Client: Here are the two sequences.

Target, a multi-ubiquitin domain-containing protein from Bradyrhizobium (possibly one domain of it): MTSQAIEDTEKKPDDHGKDFVEVSIDGKPKSIHRGSYTLPDLKQALGVDASLDLDVIEKDGAFHTIGDNERTTVKEGEKFISHVKKGGSS

Starting nanobody, numbered sequentially along the chain: QVQLQESGGGLVQPGGSLRLSCAASGTIVSENSMGWYRQAPGKERELVASIYFRDYTIYAESVEGRFTISRDNVKNTLYLQMNSLKPEDTAMYYCRDLNTNSWGQGTQVTVSS

This is the structural model for those sequences.
């Protein structure tokens, strides 16, 4: 028995679902299901603490802070950033 | 009122280096998201590099590995270090405060041999 032959090819290369997309969260790649998310569900999928704000970065470099009641459609290549909330003061 | 003033552009040979500066007032560079953009004649303005919360940075594919965005909190200044410059980097370069959507006047970079 050789240890170099322990790599099982049966389930790794083709178990990636067609509905999964790669996104970025705080500069790190993450694979999550495409589709529409509430903000809490999106934070959970990205591994972001519920107390943080979440921004999506647009292709032109502008950003949009996702609102508490806003649904977000996740697509291939979306870039997200988490940050502490401003605290509601102006 | 936000004011952004770029400097450091000029004429440089291919392979050369330049450092652009964007001095800011009425905003705090270290607390905002900031970006460098460029526009060549006859082309649309495009993102070159941006820096966000926790110093997360994004670079255009065409400049990645050659350009570095950074900022200096003491001087309230955004920088773009441009190395290994190519003729296709020739453009007017603009600083942008992404929180306020404020733009500088631009500084010209010309890479020619």
């Amino acid at each position: 028995m050789t240890s170099q032959a322990i790599e099982d090819t049966e389930k790794k290369p083709d178990d990636h679902g067609k509905d999964f997309v790669e996104v970025s969260i705080d500069g790190k790649p993450k694979s999550i299901h495409r589709g529409s998310y509430t903000l809490p569900d999106l934070k959970q999928a990205l591994g972001v603490d519920a107390s943080l704000d979440l921004d999506v970065i647009e292709k032109d470099g502008a950003f949009h802070t996702i609102g508490d009641n806003e649904r977000t459609t996740v697509k291939e290549g979306e870039k997200f950033i988490s940050h502490v909330k401003k605290g509601g003061s102006s | 009122q936000v004011q952004l003033q770029e400097s450091g552009g000029g004429l440089v040979q291919p392979g050369g280096s330049l450092r652009l500066s964007c001095a800011a007032s009425g905003t705090i560079v270290s607390e905002n998201s900031m970006g460098w953009y460029r526009q060549a004649p006859g082309k649309e303005r495009e993102l070159v590099a941006s820096i966000y919360f926790r110093d997360y940075t994004i670079y255009a594919e065409s400049v990645e590995g050659r350009f570095t965005i950074s900022r200096d909190n003491v001087k309230n200044t955004l920088y773009l270090q441009m190395n290994s410059l190519k003729p296709e980097d020739t453009a007017m370069y603009y600083c942008r405060d992404l929180n306020t959507n404020s733009w500088g006047q631009g500084t010209q970079v010309t890479v020619s041999s």

Where does the nanobody sit?

Consultant: On target strand residues I57, G61, A62, F63, K79 and I81 to H83, and the loop residues around them. The binder's CDR2 covers target I57 and I81 and reaches D26. Binder S33 in CDR1 and L98 and N99 in CDR3 meet target F63, while framework Y37 and L47 lie against target D60. All structures and effects on binding here are computed, with a model's assessment of the interface standing in for measurement.

Client: Each variant mutates the binder and is compared with the best design so far. What does S33F/F53G/R54G do?

Consultant: Predicted binding is much weaker. Binder S33 touches target F63, F53 rests on target H83, and R54 forms a salt bridge with target D26 and a hydrogen bond to the S82 backbone. The variant has no reliable placement. Glycines remove both CDR2 side chains and phenylalanine may crowd position 33, but these effects can't be separated.

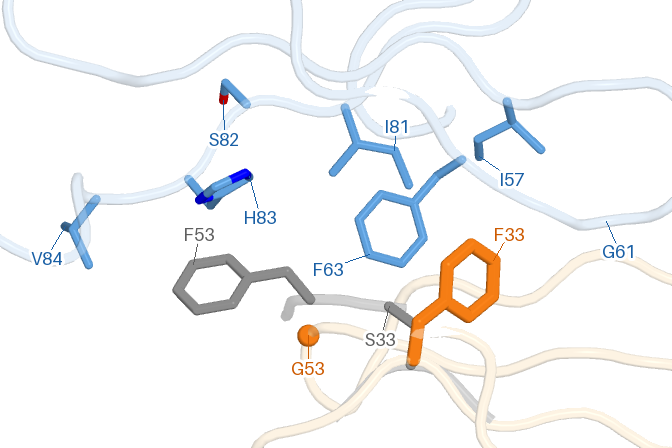
S33F and F53G, overlaid on the earlier pose near target F63 and H83, with old side chains gray, new ones orange and target residues blue. Throughout, dashed lines are the polar contacts of just the one model drawn; the discussion ignores those that don't recur across predictions.

Client: And Y52R/F53G, both in CDR2?

Consultant: The calculation strongly disfavors it. Binder Y52 lies against target I57 and I81 and hydrogen-bonds to the G61 backbone. Arginine would bring charge to that hydrophobic patch, while glycine gives up the ring on target H83. The model finds no convincing pose.

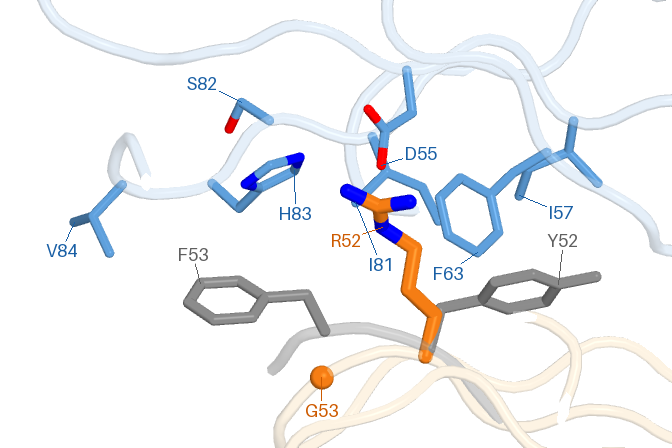
Y52R and F53G, overlaid on the earlier pose near target I57, I81 and H83.

Client: What about F53W/L98Y, in CDR2 and CDR3?

Consultant: That pair is predicted to be advantageous and becomes the best design so far. Binder W53 keeps target H83 and adds I81. Y98 keeps target G61 and F63 and adds A62, although binder L47 loses touch with target D60. The larger rings probably cover more surface, but either could be responsible.

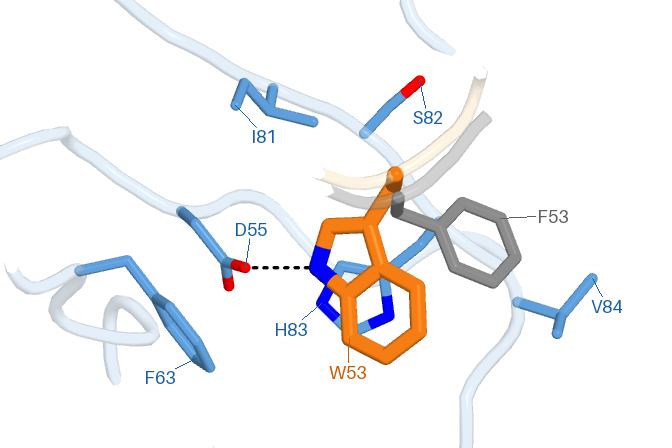
F53W beside target I81, S82 and H83.

Client: On that design, what does Y52Q/W53E do?

Consultant: It is predicted to destabilize the complex severely. Two rings, covering target I57, I81 and H83 between them, give way to an amide and an acid, and the pose becomes uncertain. Polar groups plausibly make poor partners for those isoleucines.

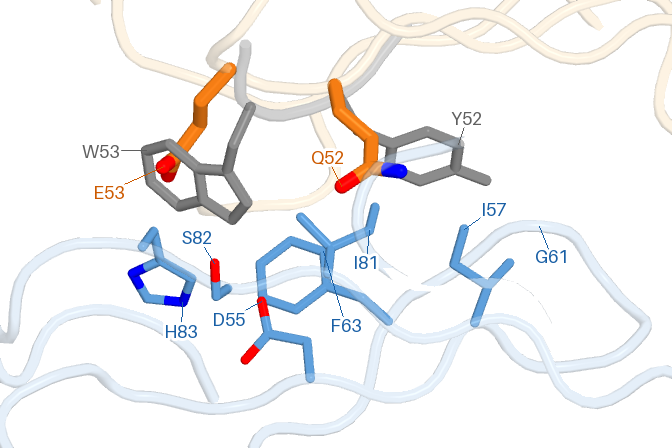
Y52Q and W53E, overlaid on the earlier pose near target I57, I81 and H83.

Client: Y52L by itself?

Consultant: It is predicted to be highly damaging, with no dependable pose. Leucine is hydrophobic enough for target I57 and I81, but it lacks the flat ring and has no hydroxyl to offer the G61 backbone. Hydrophobicity alone seems insufficient here.

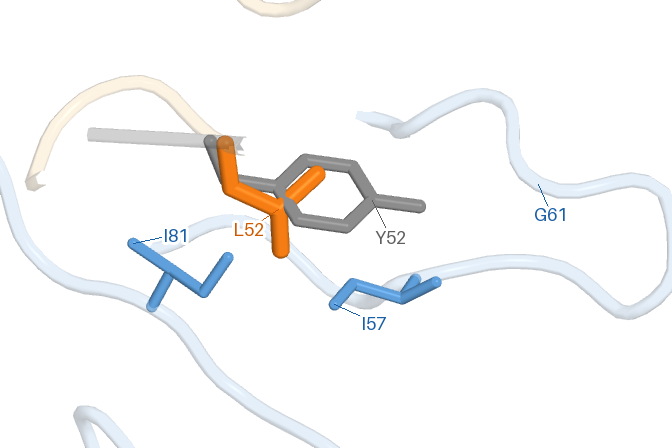
Y52L, overlaid on the earlier pose near target I57, G61 and I81.

Client: And Y52P?

Consultant: Predicted binding is far weaker, and the model can't place the binder with confidence. Proline likewise lacks the reach and hydroxyl that let tyrosine span target I57, I81 and G61. It may also distort CDR2.

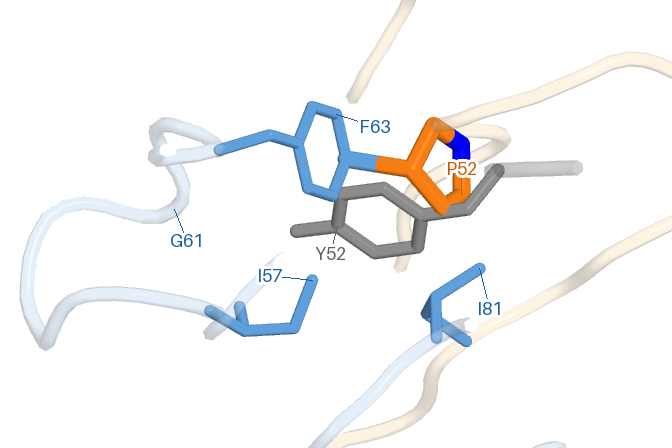
Y52P with target I57, G61, F63 and I81.

Client: How does Y56F fare, farther along CDR2?

Consultant: The calculation disfavors it. Phenylalanine touches target G27, I57 and I81 just as tyrosine does, so the contacts don't explain why losing the hydroxyl matters.

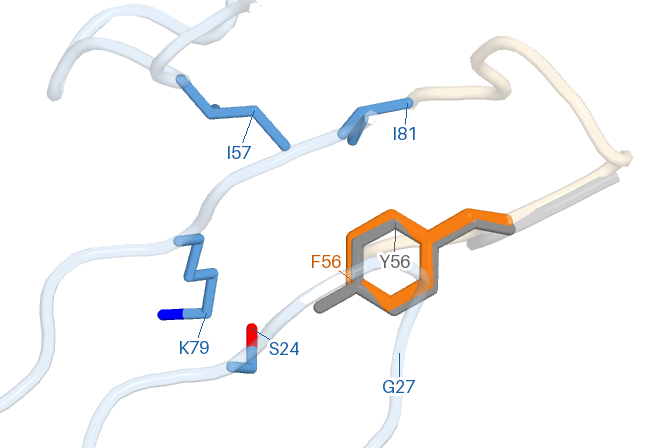
Y56F beside target G27, I57 and I81.

Client: What about R54L/Y56R?

Consultant: Much weaker binding is predicted, without a trustworthy pose. In the best design so far, binder R54 pairs with target D26 and hydrogen-bonds to both the backbone and side chain of S82, which a leucine side chain cannot do. R56 would also put charge beside target I57 and I81. Either might be costly.

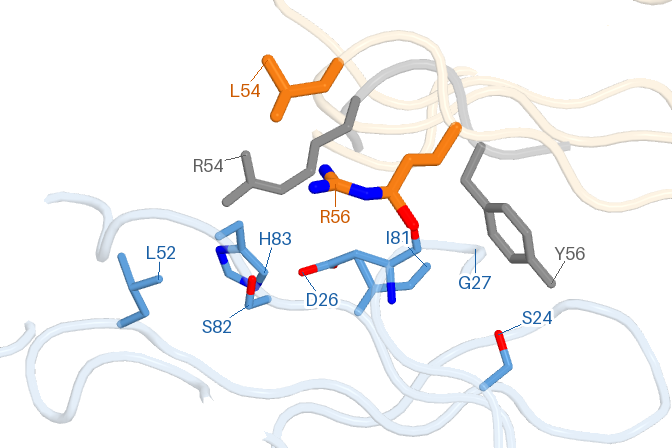
R54L and Y56R near target D26, G27, I81 and S82.

Client: And W53Y/R54H/Y56V?

Consultant: This is predicted to stabilize the complex, so it is now the best design so far. Binder Y53 retains target I81 and H83. H54 gives up the salt bridge and the bond to the target S82 side chain, but rests against D26 and keeps the S82 backbone bond. V56 trades target I57 for D26 while holding G27 and I81. The smaller side chains may fit more snugly together, though none can be credited alone. The salt bridge is evidently dispensable in this combination.

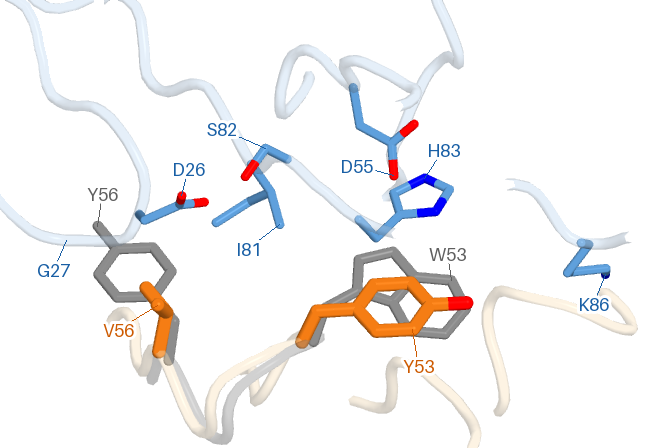
W53Y and Y56V near target D26, G27, I81 and H83.

Client: From there, what does S33F/Y52N do?

Consultant: It is strongly disfavored by the calculation, and no clear pose emerges. Asparagine can hydrogen-bond, but is probably too short and polar to replace tyrosine across target I57, I81 and G61. Since other replacements of Y52 are disfavored by themselves, this says little about phenylalanine beside target F63.

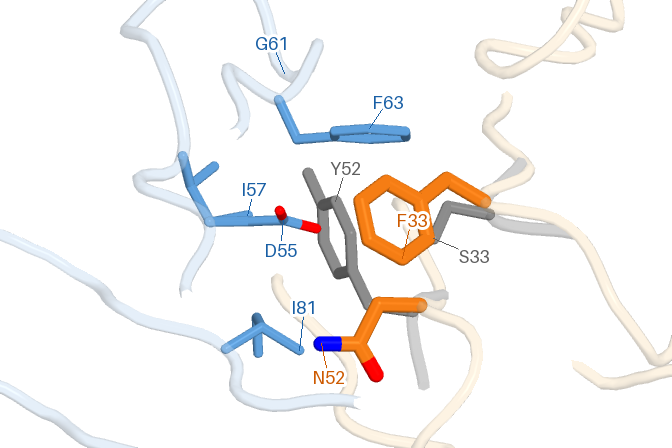
S33F and Y52N, overlaid on the earlier pose near target I57, G61, F63 and I81.

Client: What about E31L in CDR1?

Consultant: Predicted binding is stronger, and L31 joins the best design so far. Neither glutamate nor leucine makes a lasting contact with the target here, but binder N99 gains a hydrogen bond to target K86. The effect looks indirect, perhaps through altered charge or loop shape.

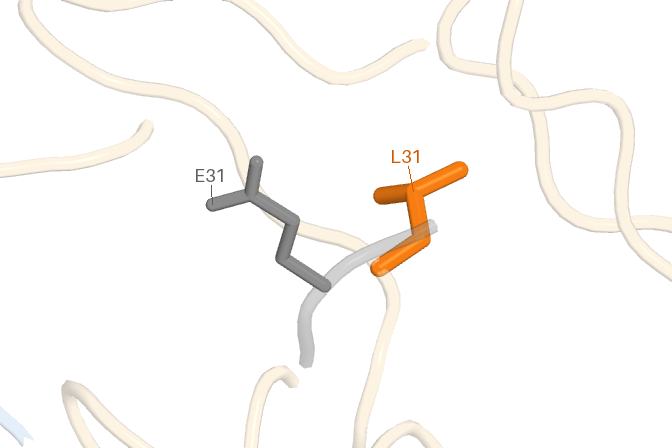
E31L, with the old binder overlaid on the new pose and no target residue near enough to draw.

Client: With that in place, H54E/I58Y/R96N?

Consultant: The combination is predicted to be very damaging. Binder H54, which in the current design hydrogen-bonds to target D26 as well as the S82 backbone, becomes an acid that D26 would likely repel. Tyrosine may be too bulky where binder I58 meets target I57 and K79, while binder R96 only grazes target D60 and A62. With no reliable pose, the cause stays open.

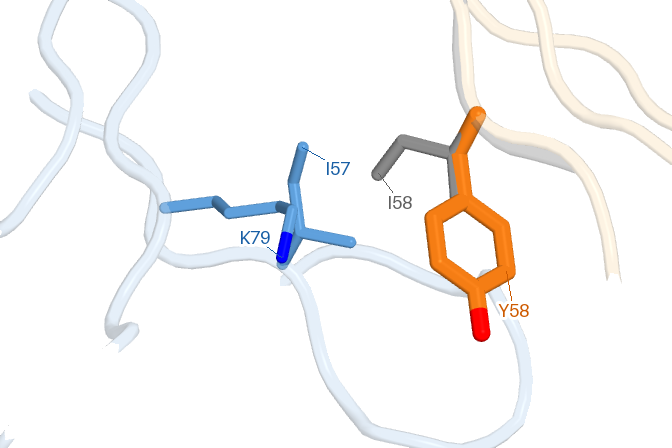
I58Y, overlaid on the earlier pose near target I57 and K79.

Client: How about Y52T/Y53F/N99T?

Consultant: The calculation disfavors it heavily and leaves the placement unresolved. Threonine removes the ring on target I57 and I81, which could account for the result. F53 keeps a ring for target H83, and T99 alters the binder residue that meets target F63 and K86, but neither can be judged separately.

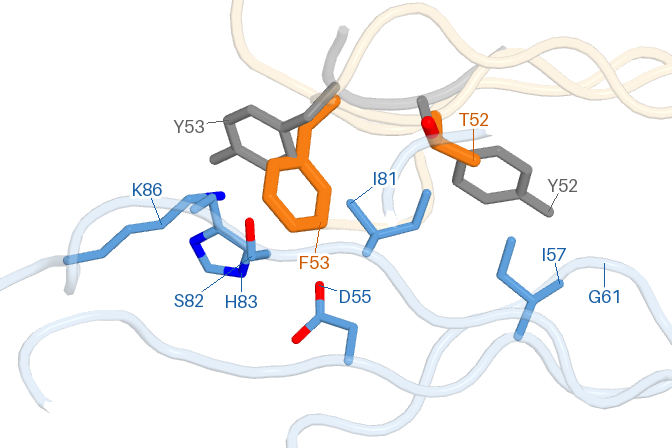
Y52T and Y53F, overlaid on the earlier pose near target I57, I81 and H83.

Client: And V56M?

Consultant: Weaker binding is predicted. Methionine keeps valine's contacts with target D26, G27 and I81 and even adds K79. The contacts don't account for the loss, though pinning down a flexible side chain may carry a cost.

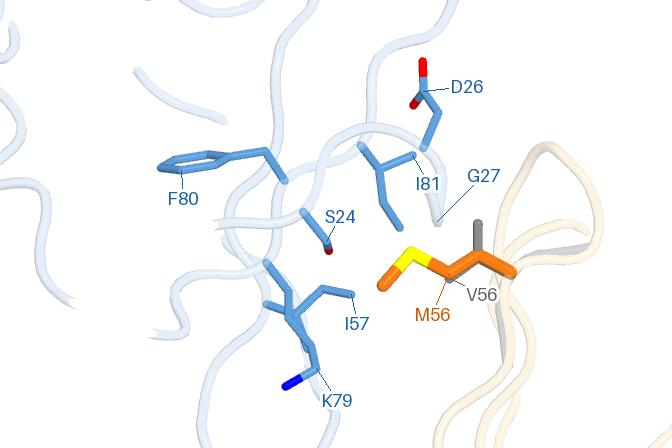
V56M among target D26, G27, K79 and I81.

Client: What happens on going back with Y98L?

Consultant: It is predicted to be tolerated, with essentially no change, and the best design so far keeps Y98. Leucine lets go of target A62 but still covers G61 and F63, so the extra contact seems to matter little. That hints that W53 drove the earlier gain from F53W/L98Y, although the background has since changed.

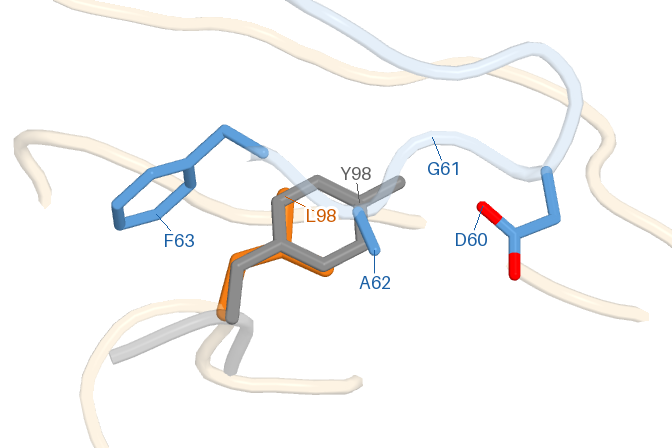
Y98L beside target G61, A62 and F63.

Client: And Y53N/Y98R?

Consultant: A large destabilization of the complex is predicted, with no credible pose. Asparagine removes the ring on target I81 and H83, and arginine brings charge to target G61, A62 and F63. Both positions may need nonpolar surface, but the pair can't show which matters more.

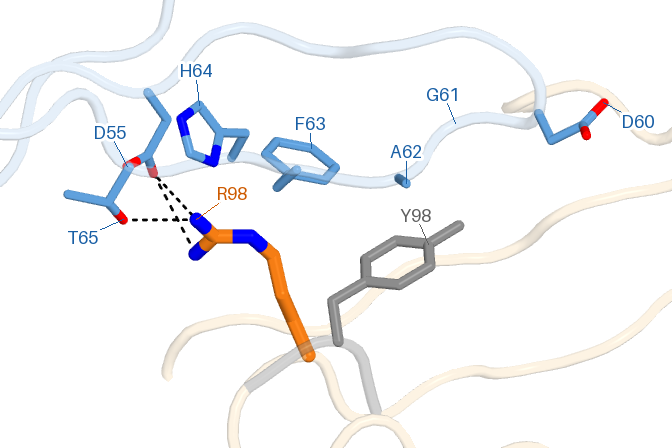
Y98R near target G61, A62 and F63.

Client: What does V56H do?

Consultant: Predicted binding is much weaker, and the model no longer settles on a pose. Valine fits against target D26, G27 and I81, where a polar imidazole may sit poorly. Size alone is an unlikely explanation, since tyrosine is accommodated here in earlier designs.

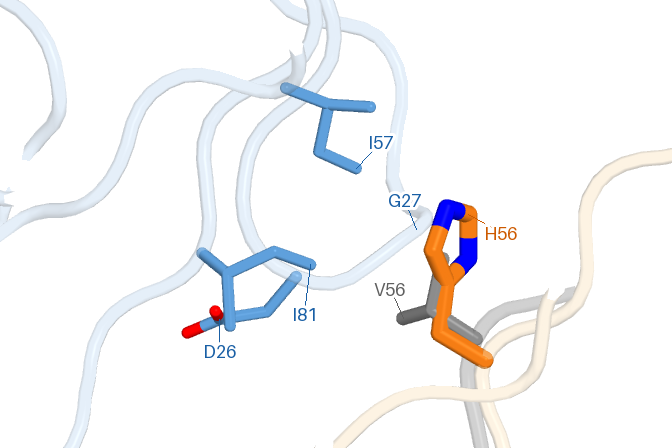
V56H, overlaid on the earlier pose near target D26, G27 and I81.

Client: And Y52G/Y98G?

Consultant: It is predicted to be severely damaging, and the binder shifts. G52 loses target I57, I81 and G61 and merely brushes F63, while G98 only skims target A62. Binder Y53 leaves target I81, and H54 leaves target D26. Binder S33 and S50 gain hydrogen bonds to the backbone of target F63 and G61, respectively, and V56 reaches target F63, but these don't compensate. The two side chains together probably hold the binder in register.

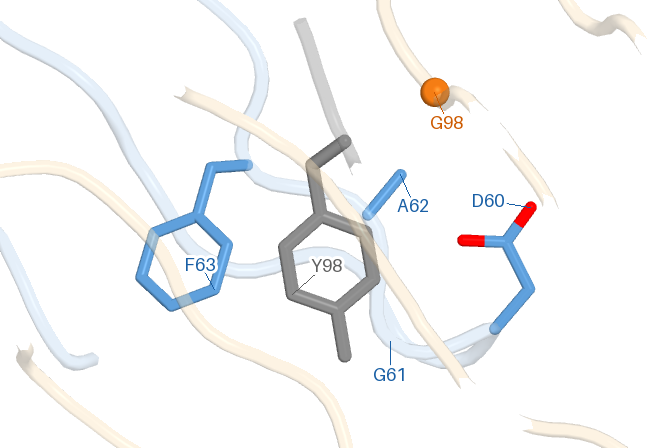
Y98G beside target G61, A62 and F63.

Client: What about S50N in CDR2?

Consultant: The calculation strongly disfavors it. Serine hardly reaches target G61, whereas asparagine hydrogen-bonds to its backbone, and binder Y52 picks up target F63. However, binder V56 loses target G27, Y98 loses target G61, and N99 loses target F63. The larger side chain may act as a wedge, gaining a bond at the expense of the surrounding fit.

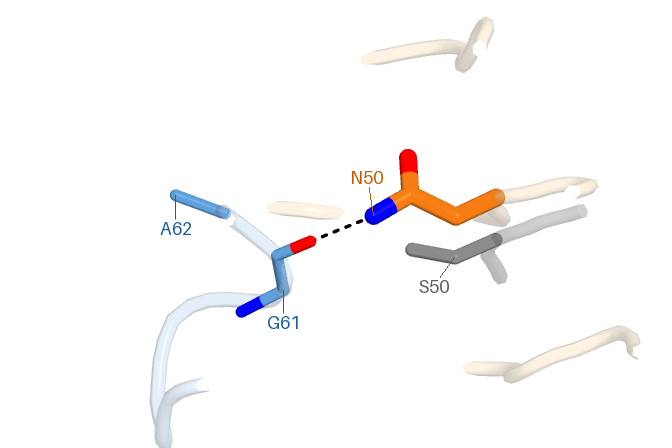
S50N next to target G61 and A62.

Client: Which design comes out best overall?

Consultant: The one carrying E31L/F53Y/R54H/Y56V/L98Y relative to the start. Its predicted binding is much stronger, and its interface is modelled with confidence.

Final nanobody: QVQLQESGGGLVQPGGSLRLSCAASGTIVSLNSMGWYRQAPGKERELVASIYYHDVTIYAESVEGRFTISRDNVKNTLYLQMNSLKPEDTAMYYCRDYNTNSWGQGTQVTVSS

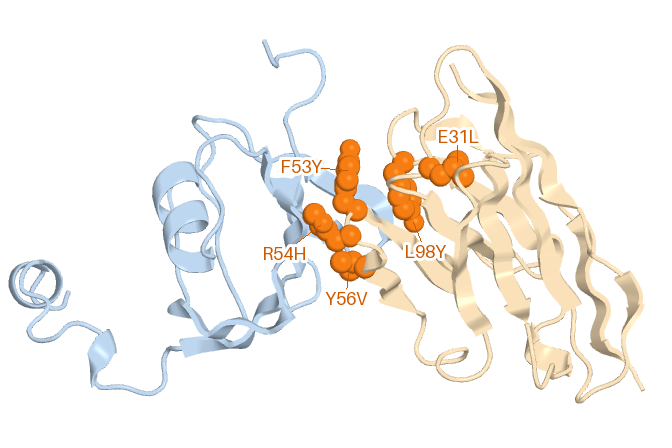
The final complex, with the target pale blue, the binder pale orange and side chains that differ from the start as orange spheres.

Client: So what does this target want from a binder?

Consultant: Above all, the predictions favor tyrosine at binder position 52, covering target I57 and I81 and bonding to the G61 backbone. Every variant replacing it is strongly disfavored, including the lone leucine and proline substitutions.

Around it, the favored designs have an aromatic ring at binder 53 against target I81 and H83, and a hydrogen-bonding histidine or arginine at 54 for target D26 and S82. At 56, compact valine is preferred to methionine or histidine. Binder 98 takes tyrosine or leucine over target G61 and F63, and leucine at 31 is favored over glutamate without direct contact.

The rest of the modelled interface has binder I58 against target I57 and K79, S33 and N99 at target F63, N99 bonded to target K86, and Y37 and L47 at target D60. None of these is varied alone, so their needs are less certain.

The predictions argue against enlarging binder S50 to asparagine and, more tentatively, against stripping the ring from 53 or putting an acid opposite target D26. They also discourage pursuing extra contacts for their own sake, since V56M and S50N each add some and both weaken predicted binding.